# Minibinder substitutions against a DUF2125 domain-containing protein

The target was a DUF2125 domain-containing protein from *Paracoccus methylarcula*.

Target sequence: MPASPEMPFEPQSVKINVITLKAVGVDANVTGDLTIPQDAQQPVGIVEGDFTGINALLDKLVSMGLVPQDQLMGARMMLAMFAKPVEGNPDQLQTKLEFKEDGSIFANGQQVQ

Starting minibinder: DDAARDAAEQYRFALDVLRRLIDIAVRFLRNLGFSEDVVREFEDVLSGRHPDVDVEMQISRDDDTDTLTINPRLELRD

Predicted complex (target, then binder):
Amino acid sequence: MPASPEMPFEPQSVKINVITLKAVGVDANVTGDLTIPQDAQQPVGIVEGDFTGINALLDKLVSMGLVPQDQLMGARMMLAMFAKPVEGNPDQLQTKLEFKEDGSIFANGQQVQ
Amino acid sequence: DDAARDAAEQYRFALDVLRRLIDIAVRFLRNLGFSEDVVREFEDVLSGRHPDVDVEMQISRDDDTDTLTINPRLELRD
């Protein structure tokens, strides 16, 4: 099929094989397949994340007085808009973000932007 | 000359994608009601600017496509 012309690097897509984050008792693993359409200001595609320890961190921050206790339920509800608990493992949360061409963002099937 | 420029452009492109994801995460953290000091701390960690964060990233290019594969790893020592 076509020969590759010599050209400057101009990628149209990024595959996130895995982003690994370990901080403050949170372990996160993120994967994704994204494109940046010509003249688009936002990527388009899917990003999936698996997180352990976020709810435990929220509890710890409240017990240390760094987050007011009356904000804890609101924070958990906002977190639930972006992530679903894994059945049988309540400290594990998963999200699937879909970045649409029109700039909207869906988390686990619900529009969040 | 061209090899060095291509490597720099790959890195910049990967960082631009990651920065857009970080901006979304920072906005989410602000909506959770954390103080600006806490949000700034999280942003520094996520962006790899925190002095106690170890950052590694491997970048490879698929010769058959214009796809860049990245493997960022971030770990806060404290």

All structures and binding effects described here were computed, not measured.

## L76H

L76H left predicted affinity essentially unchanged. Like leucine, histidine in the binder's second strand packed against target Ala23 and kept the backbone hydrogen bond to Lys22. The starting sequence remained the working design.

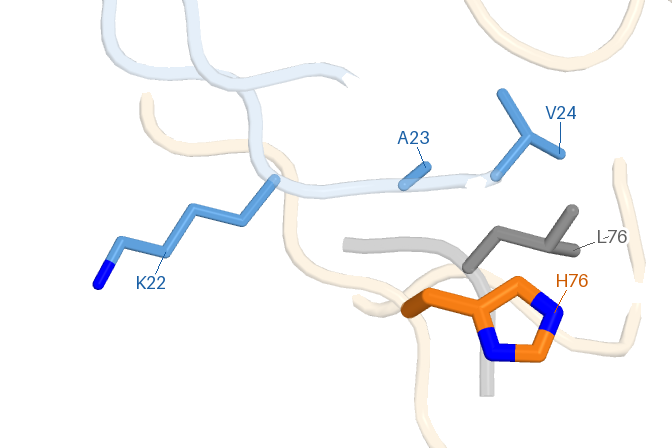
L76H beside target Lys22, Ala23 and Val24, with the old side chain gray, the new one orange and target residues blue. Each close-up shows one of several predicted models, with close polar atoms joined by dashes; the discussion ignores those that don't recur across predictions.

## E9R

E9R was predicted to bind more tightly and became the working design. Glutamate in the first helix had only grazed target Pro8 and Phe9, while arginine also brushed Glu10. Replacing charge repulsion with attraction may have helped, although no salt bridge was seen.

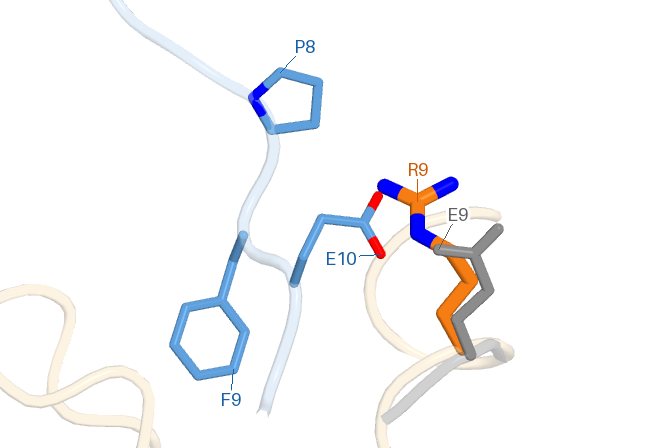
E9R near target Pro8, Phe9 and Glu10.

## F13A

F13A raised predicted affinity and was carried forward. The helical phenylalanine had lain against target Pro11 through Val14, whereas alanine only skimmed Pro11. Binder Val17 and Arg20 also lost contact with target Ile36. These losses do not explain the gain, though the ring may have crowded the interface.

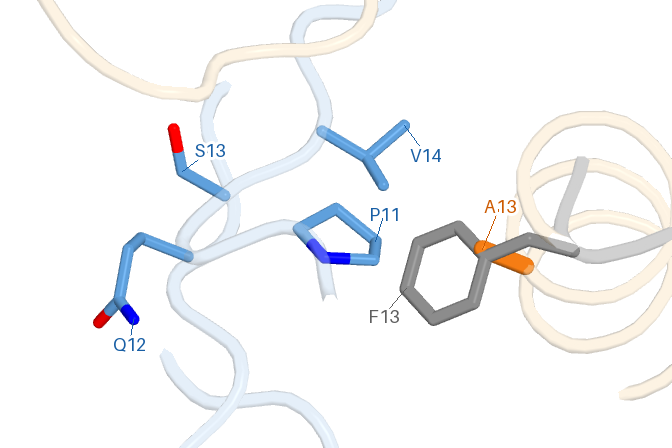
F13A with target Pro11, Gln12, Ser13 and Val14.

## L21V

The L21V mutant was predicted to bind far more weakly and was dropped. Leucine had reached from the first helix to target Val47 and Phe99, but valine gave no reliable docked model. Its shorter side chain probably underfilled this hydrophobic site.

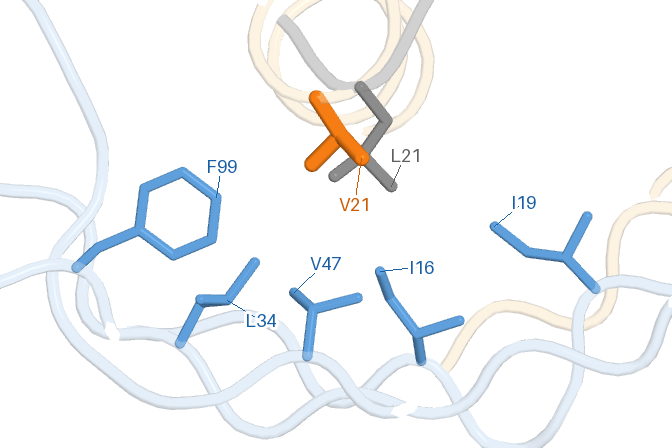
L21V among target Ile16, Ile19, Leu34, Val47 and Phe99.

## L74D

Predicted affinity fell sharply with L74D, which was discarded. Leucine in the second strand had made backbone hydrogen bonds to target Thr20 and Lys22, and the mutant could not be placed with confidence. A negative charge may have been costly beside the target's nonpolar Leu21.

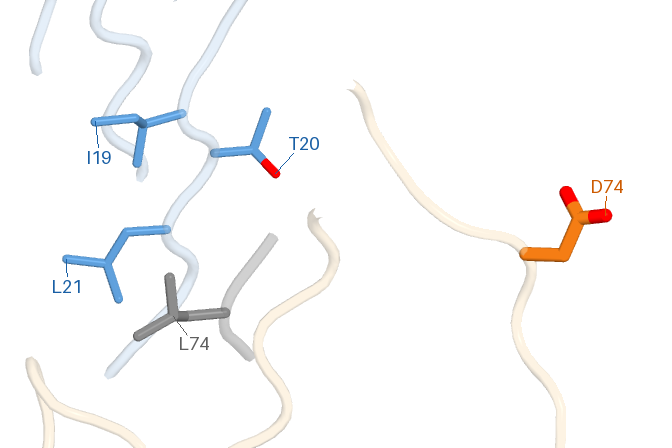
L74D laid onto the earlier design's pose, beside target Ile19, Thr20 and Leu21.

## L68M

L68M was far inferior by the score and was not kept. Leucine had packed on target Phe9 and Pro11 while its backbone paired with Ser13 and Lys15. Methionine yielded no dependable binding arrangement. Since both are hydrophobic, leucine's branched, less flexible shape may have mattered.

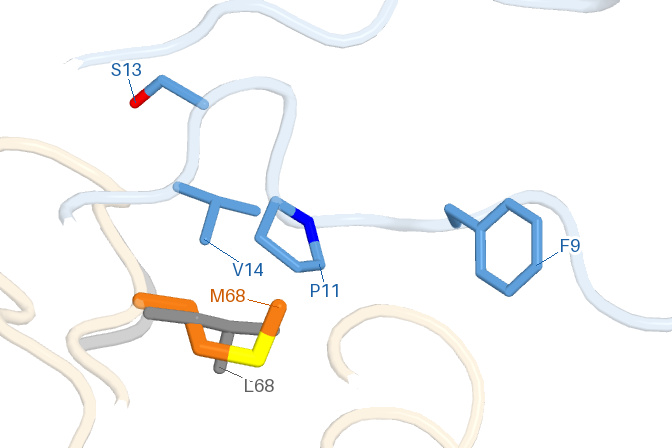
L68M with target Phe9, Pro11, Ser13 and Val14.

## I24P

The modelled interface deteriorated greatly with I24P, so isoleucine stayed. It had contacted target Phe99 and Ile105 from the first helix, and proline retained only Ile105. Reduced hydrophobic packing probably contributed, perhaps along with local distortion of the helix.

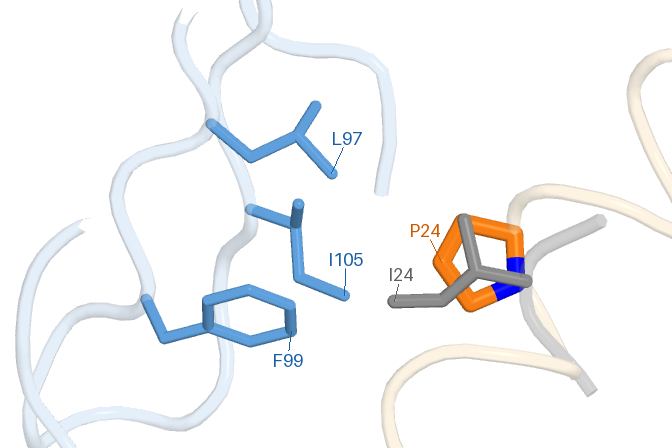
I24P facing target Leu97, Phe99 and Ile105.

## L76I

L76I was predicted to diminish binding severely and was rejected. Isoleucine still touched target Ala23 but lost the backbone bond to Lys22, and binder Leu21 lost contact with target Val47. Histidine had been tolerated here, so branching next to the backbone may have disturbed the strand pairing.

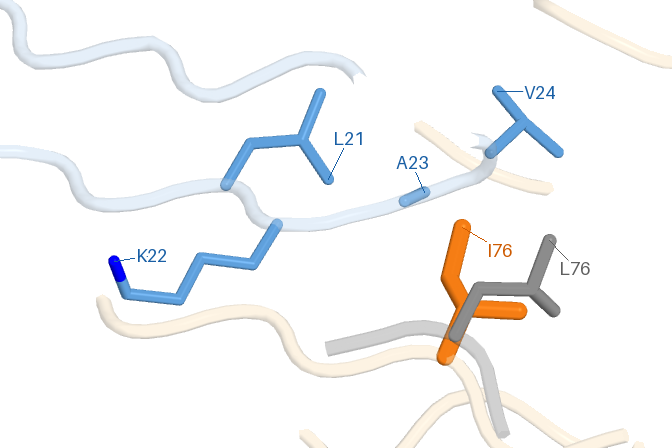
L76I beside target Leu21, Lys22, Ala23 and Val24.

## D66A

With D66A, predicted affinity was much lower, and the mutant was set aside. Aspartate in the second strand had rested against target Gln12 and made backbone bonds to Gln12 and Ser13. The alanine mutant had no trustworthy placement. Alanine can make the same backbone bonds, so the contacts leave the loss largely unexplained.

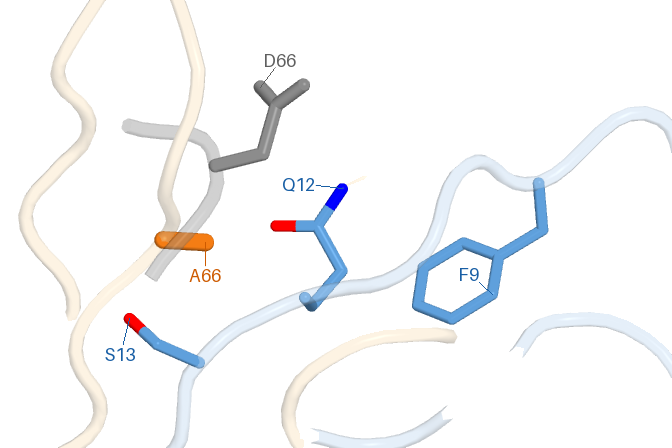
D66A near target Phe9, Gln12 and Ser13.

## P72I

P72I was predicted to bind much more tightly and became the working design. Isoleucine kept proline's packing on target Ile19 and its backbone bond to Thr20, and added a backbone bond to Val18. Proline lacks an amide hydrogen, so the substitution probably filled a gap in the strand pairing. The helix contacts also shifted, with binder Ala13 reaching target Ile36 and binder Arg20 replacing Ile24 against target Phe99.

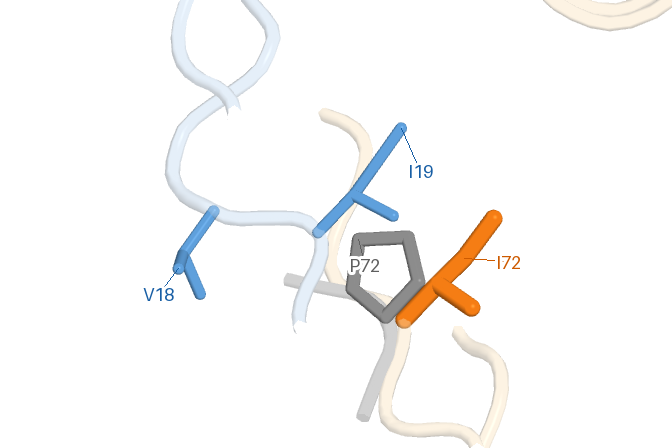
P72I alongside target Val18 and Ile19.

## E75S

The E75S mutant was predicted to bind more weakly and was not retained. Glutamate in the second strand had packed against target Lys22, which serine scarcely reached. Losing the opposite charge may have contributed. Binder Arg20 also lost its hydrogen bond to target Gly103.

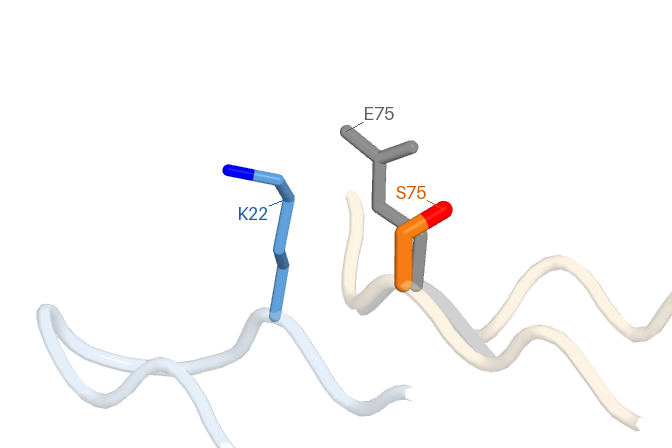
E75S next to target Lys22.

## L74N

L74N scored about level with the working design, which stayed unchanged. Asparagine preserved leucine's backbone bonds to target Thr20 and Lys22 and its packing on target Leu21. This suggests that aspartate's charge, more than its polarity, caused the earlier loss, although that mutant lacked P72I.

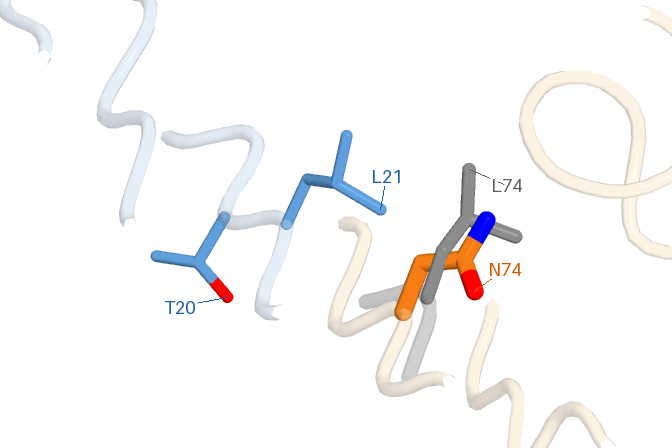
L74N beside target Thr20 and Leu21.

## D64R

D64R made little difference to predicted affinity and was not adopted. Neither aspartate nor arginine in this binder loop touched the target consistently, which probably explains why reversing the charge mattered so little.

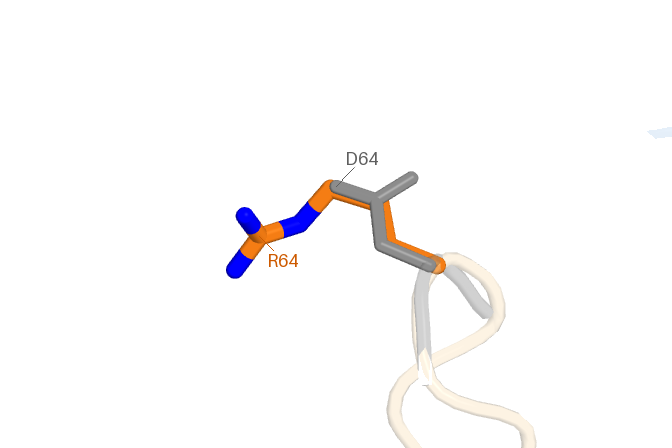
D64R, with no target residue close enough to be drawn.

## R27V

Predicted binding held steady with R27V, and arginine was kept. It had hydrogen-bonded from the first helix to the backbone of target Val112, whereas valine made no lasting contact. That bond apparently contributed little.

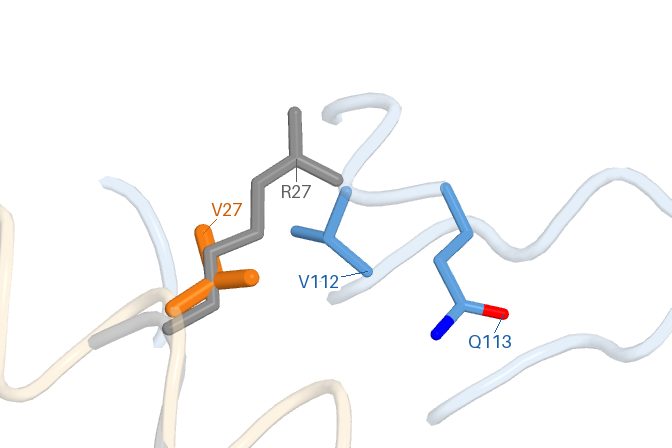
R27V near target Val112 and Gln113.

## D16P

The modelled interface neither improved nor deteriorated appreciably with D16P, which was not carried forward. Neither residue engaged the target steadily, though nearby contacts rearranged. Proline usually strains a helix, so its tolerance here suggests that the cost of I24P was specific to that position.

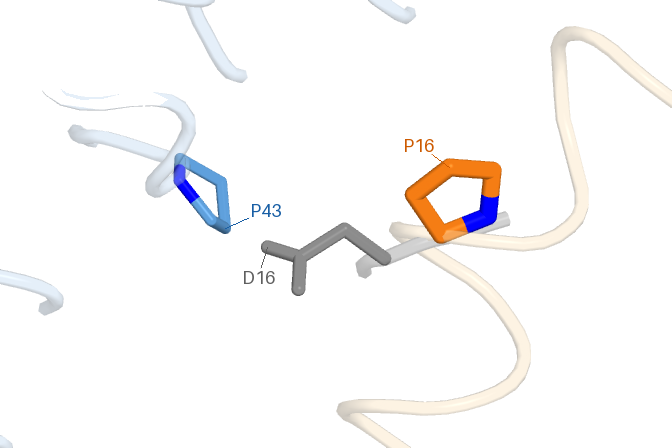
D16P near target Pro43.

## A14G

A14G was comparable by the score and left the working design unchanged. Alanine and glycine in the first helix both just grazed target Val14, so the methyl group probably added little. Binder Gln10 shifted from target Phe9 to Gln12 and Ser13.

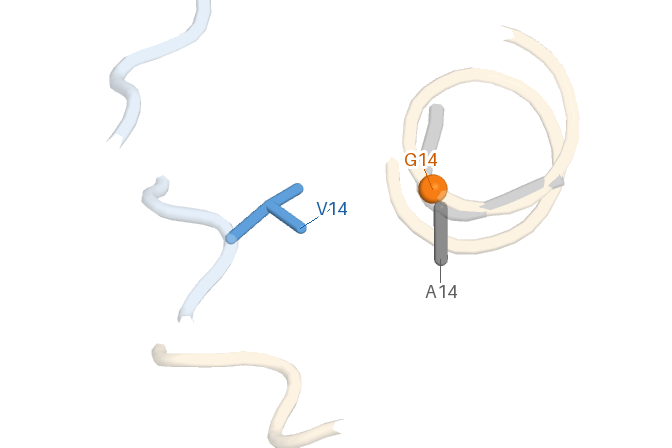
A14G beside target Val14.

## A13G

A13G was predicted to bind about as tightly as the working design and was passed over. Alanine had packed on target Ile36, while glycine only brushed Val14, Ile36 and Pro43. Together with F13A, this suggests that small size mattered more here than any particular contact.

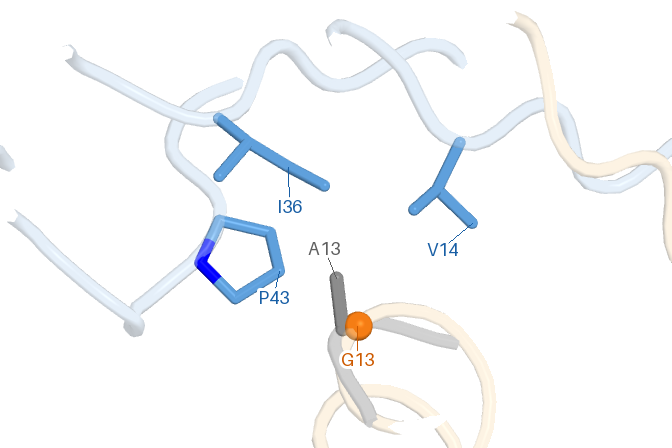
A13G with target Val14, Ile36 and Pro43.

## I70N

I70N lowered predicted affinity steeply and was discarded. Isoleucine in the second strand had packed on target Val14, Ile16 and Ile19. Asparagine lost this packing and the backbone bond to Val18, keeping the bonds to Lys15 and Asn17. A polar amide was probably a poor match for this hydrophobic patch.

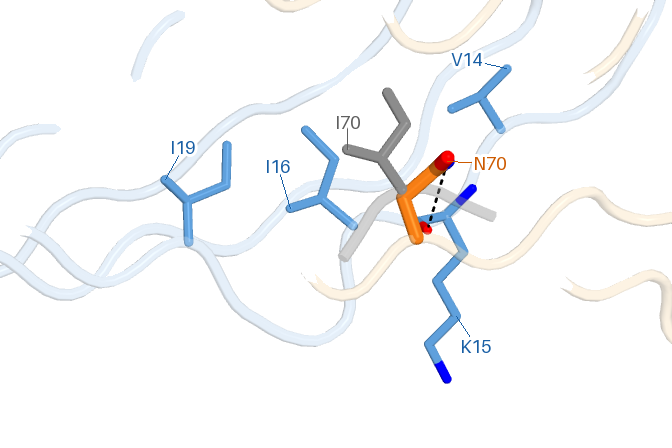
I70N among target Val14, Lys15, Ile16 and Ile19.

## Final design

The best design was E9R+F13A+P72I. It was predicted to bind far more tightly than the starting minibinder, with a confidently modelled interface.

Final sequence: DDAARDAARQYRAALDVLRRLIDIAVRFLRNLGFSEDVVREFEDVLSGRHPDVDVEMQISRDDDTDTLTINIRLELRD

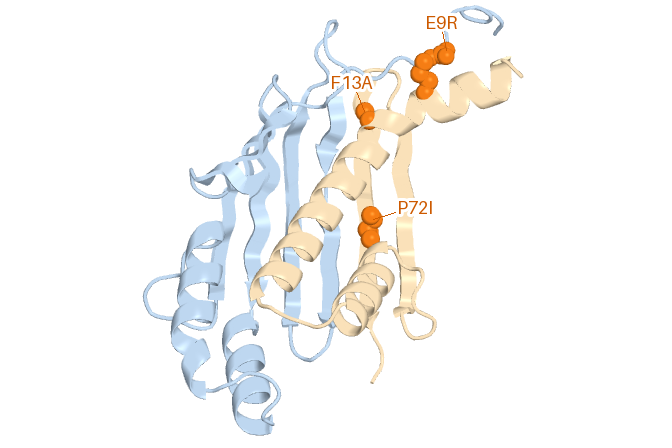
The final complex, with the target pale blue, the binder pale orange and the side chains changed by E9R+F13A+P72I as orange spheres.

## What the target wants from a binder

The predictions favored a binder strand, spanning positions 66 to 76, paired backbone to backbone with target Gln12 through Lys22. Its preferred side chains were Asp66 at the start, Leu68 against target Phe9 and Pro11, and hydrophobic Ile70 and Ile72 around target Ile19, with Ile72 also supplying a backbone amide hydrogen. Binder Glu75 suited target Lys22. Position 74 accepted leucine or neutral asparagine, and position 76 leucine or histidine.

On the binder's helix, the predictions favored full-sized hydrophobic residues: Leu21 against target Val47 and Phe99, and Ile24 against target Ile105 and Val112. A small residue was preferred at 13, and arginine over glutamate at 9. Binder Phe28 and Leu32 packed on the target helix around Met78 but were never varied, while positions 14, 16, 27 and 64 tolerated the substitutions tried.

The modelled results argued against proline at binder position 24 or 72, a bulky ring at 13, shorter side chains at 21, 66 or 75, methionine at 68, asparagine at 70, aspartate at 74 and isoleucine at 76.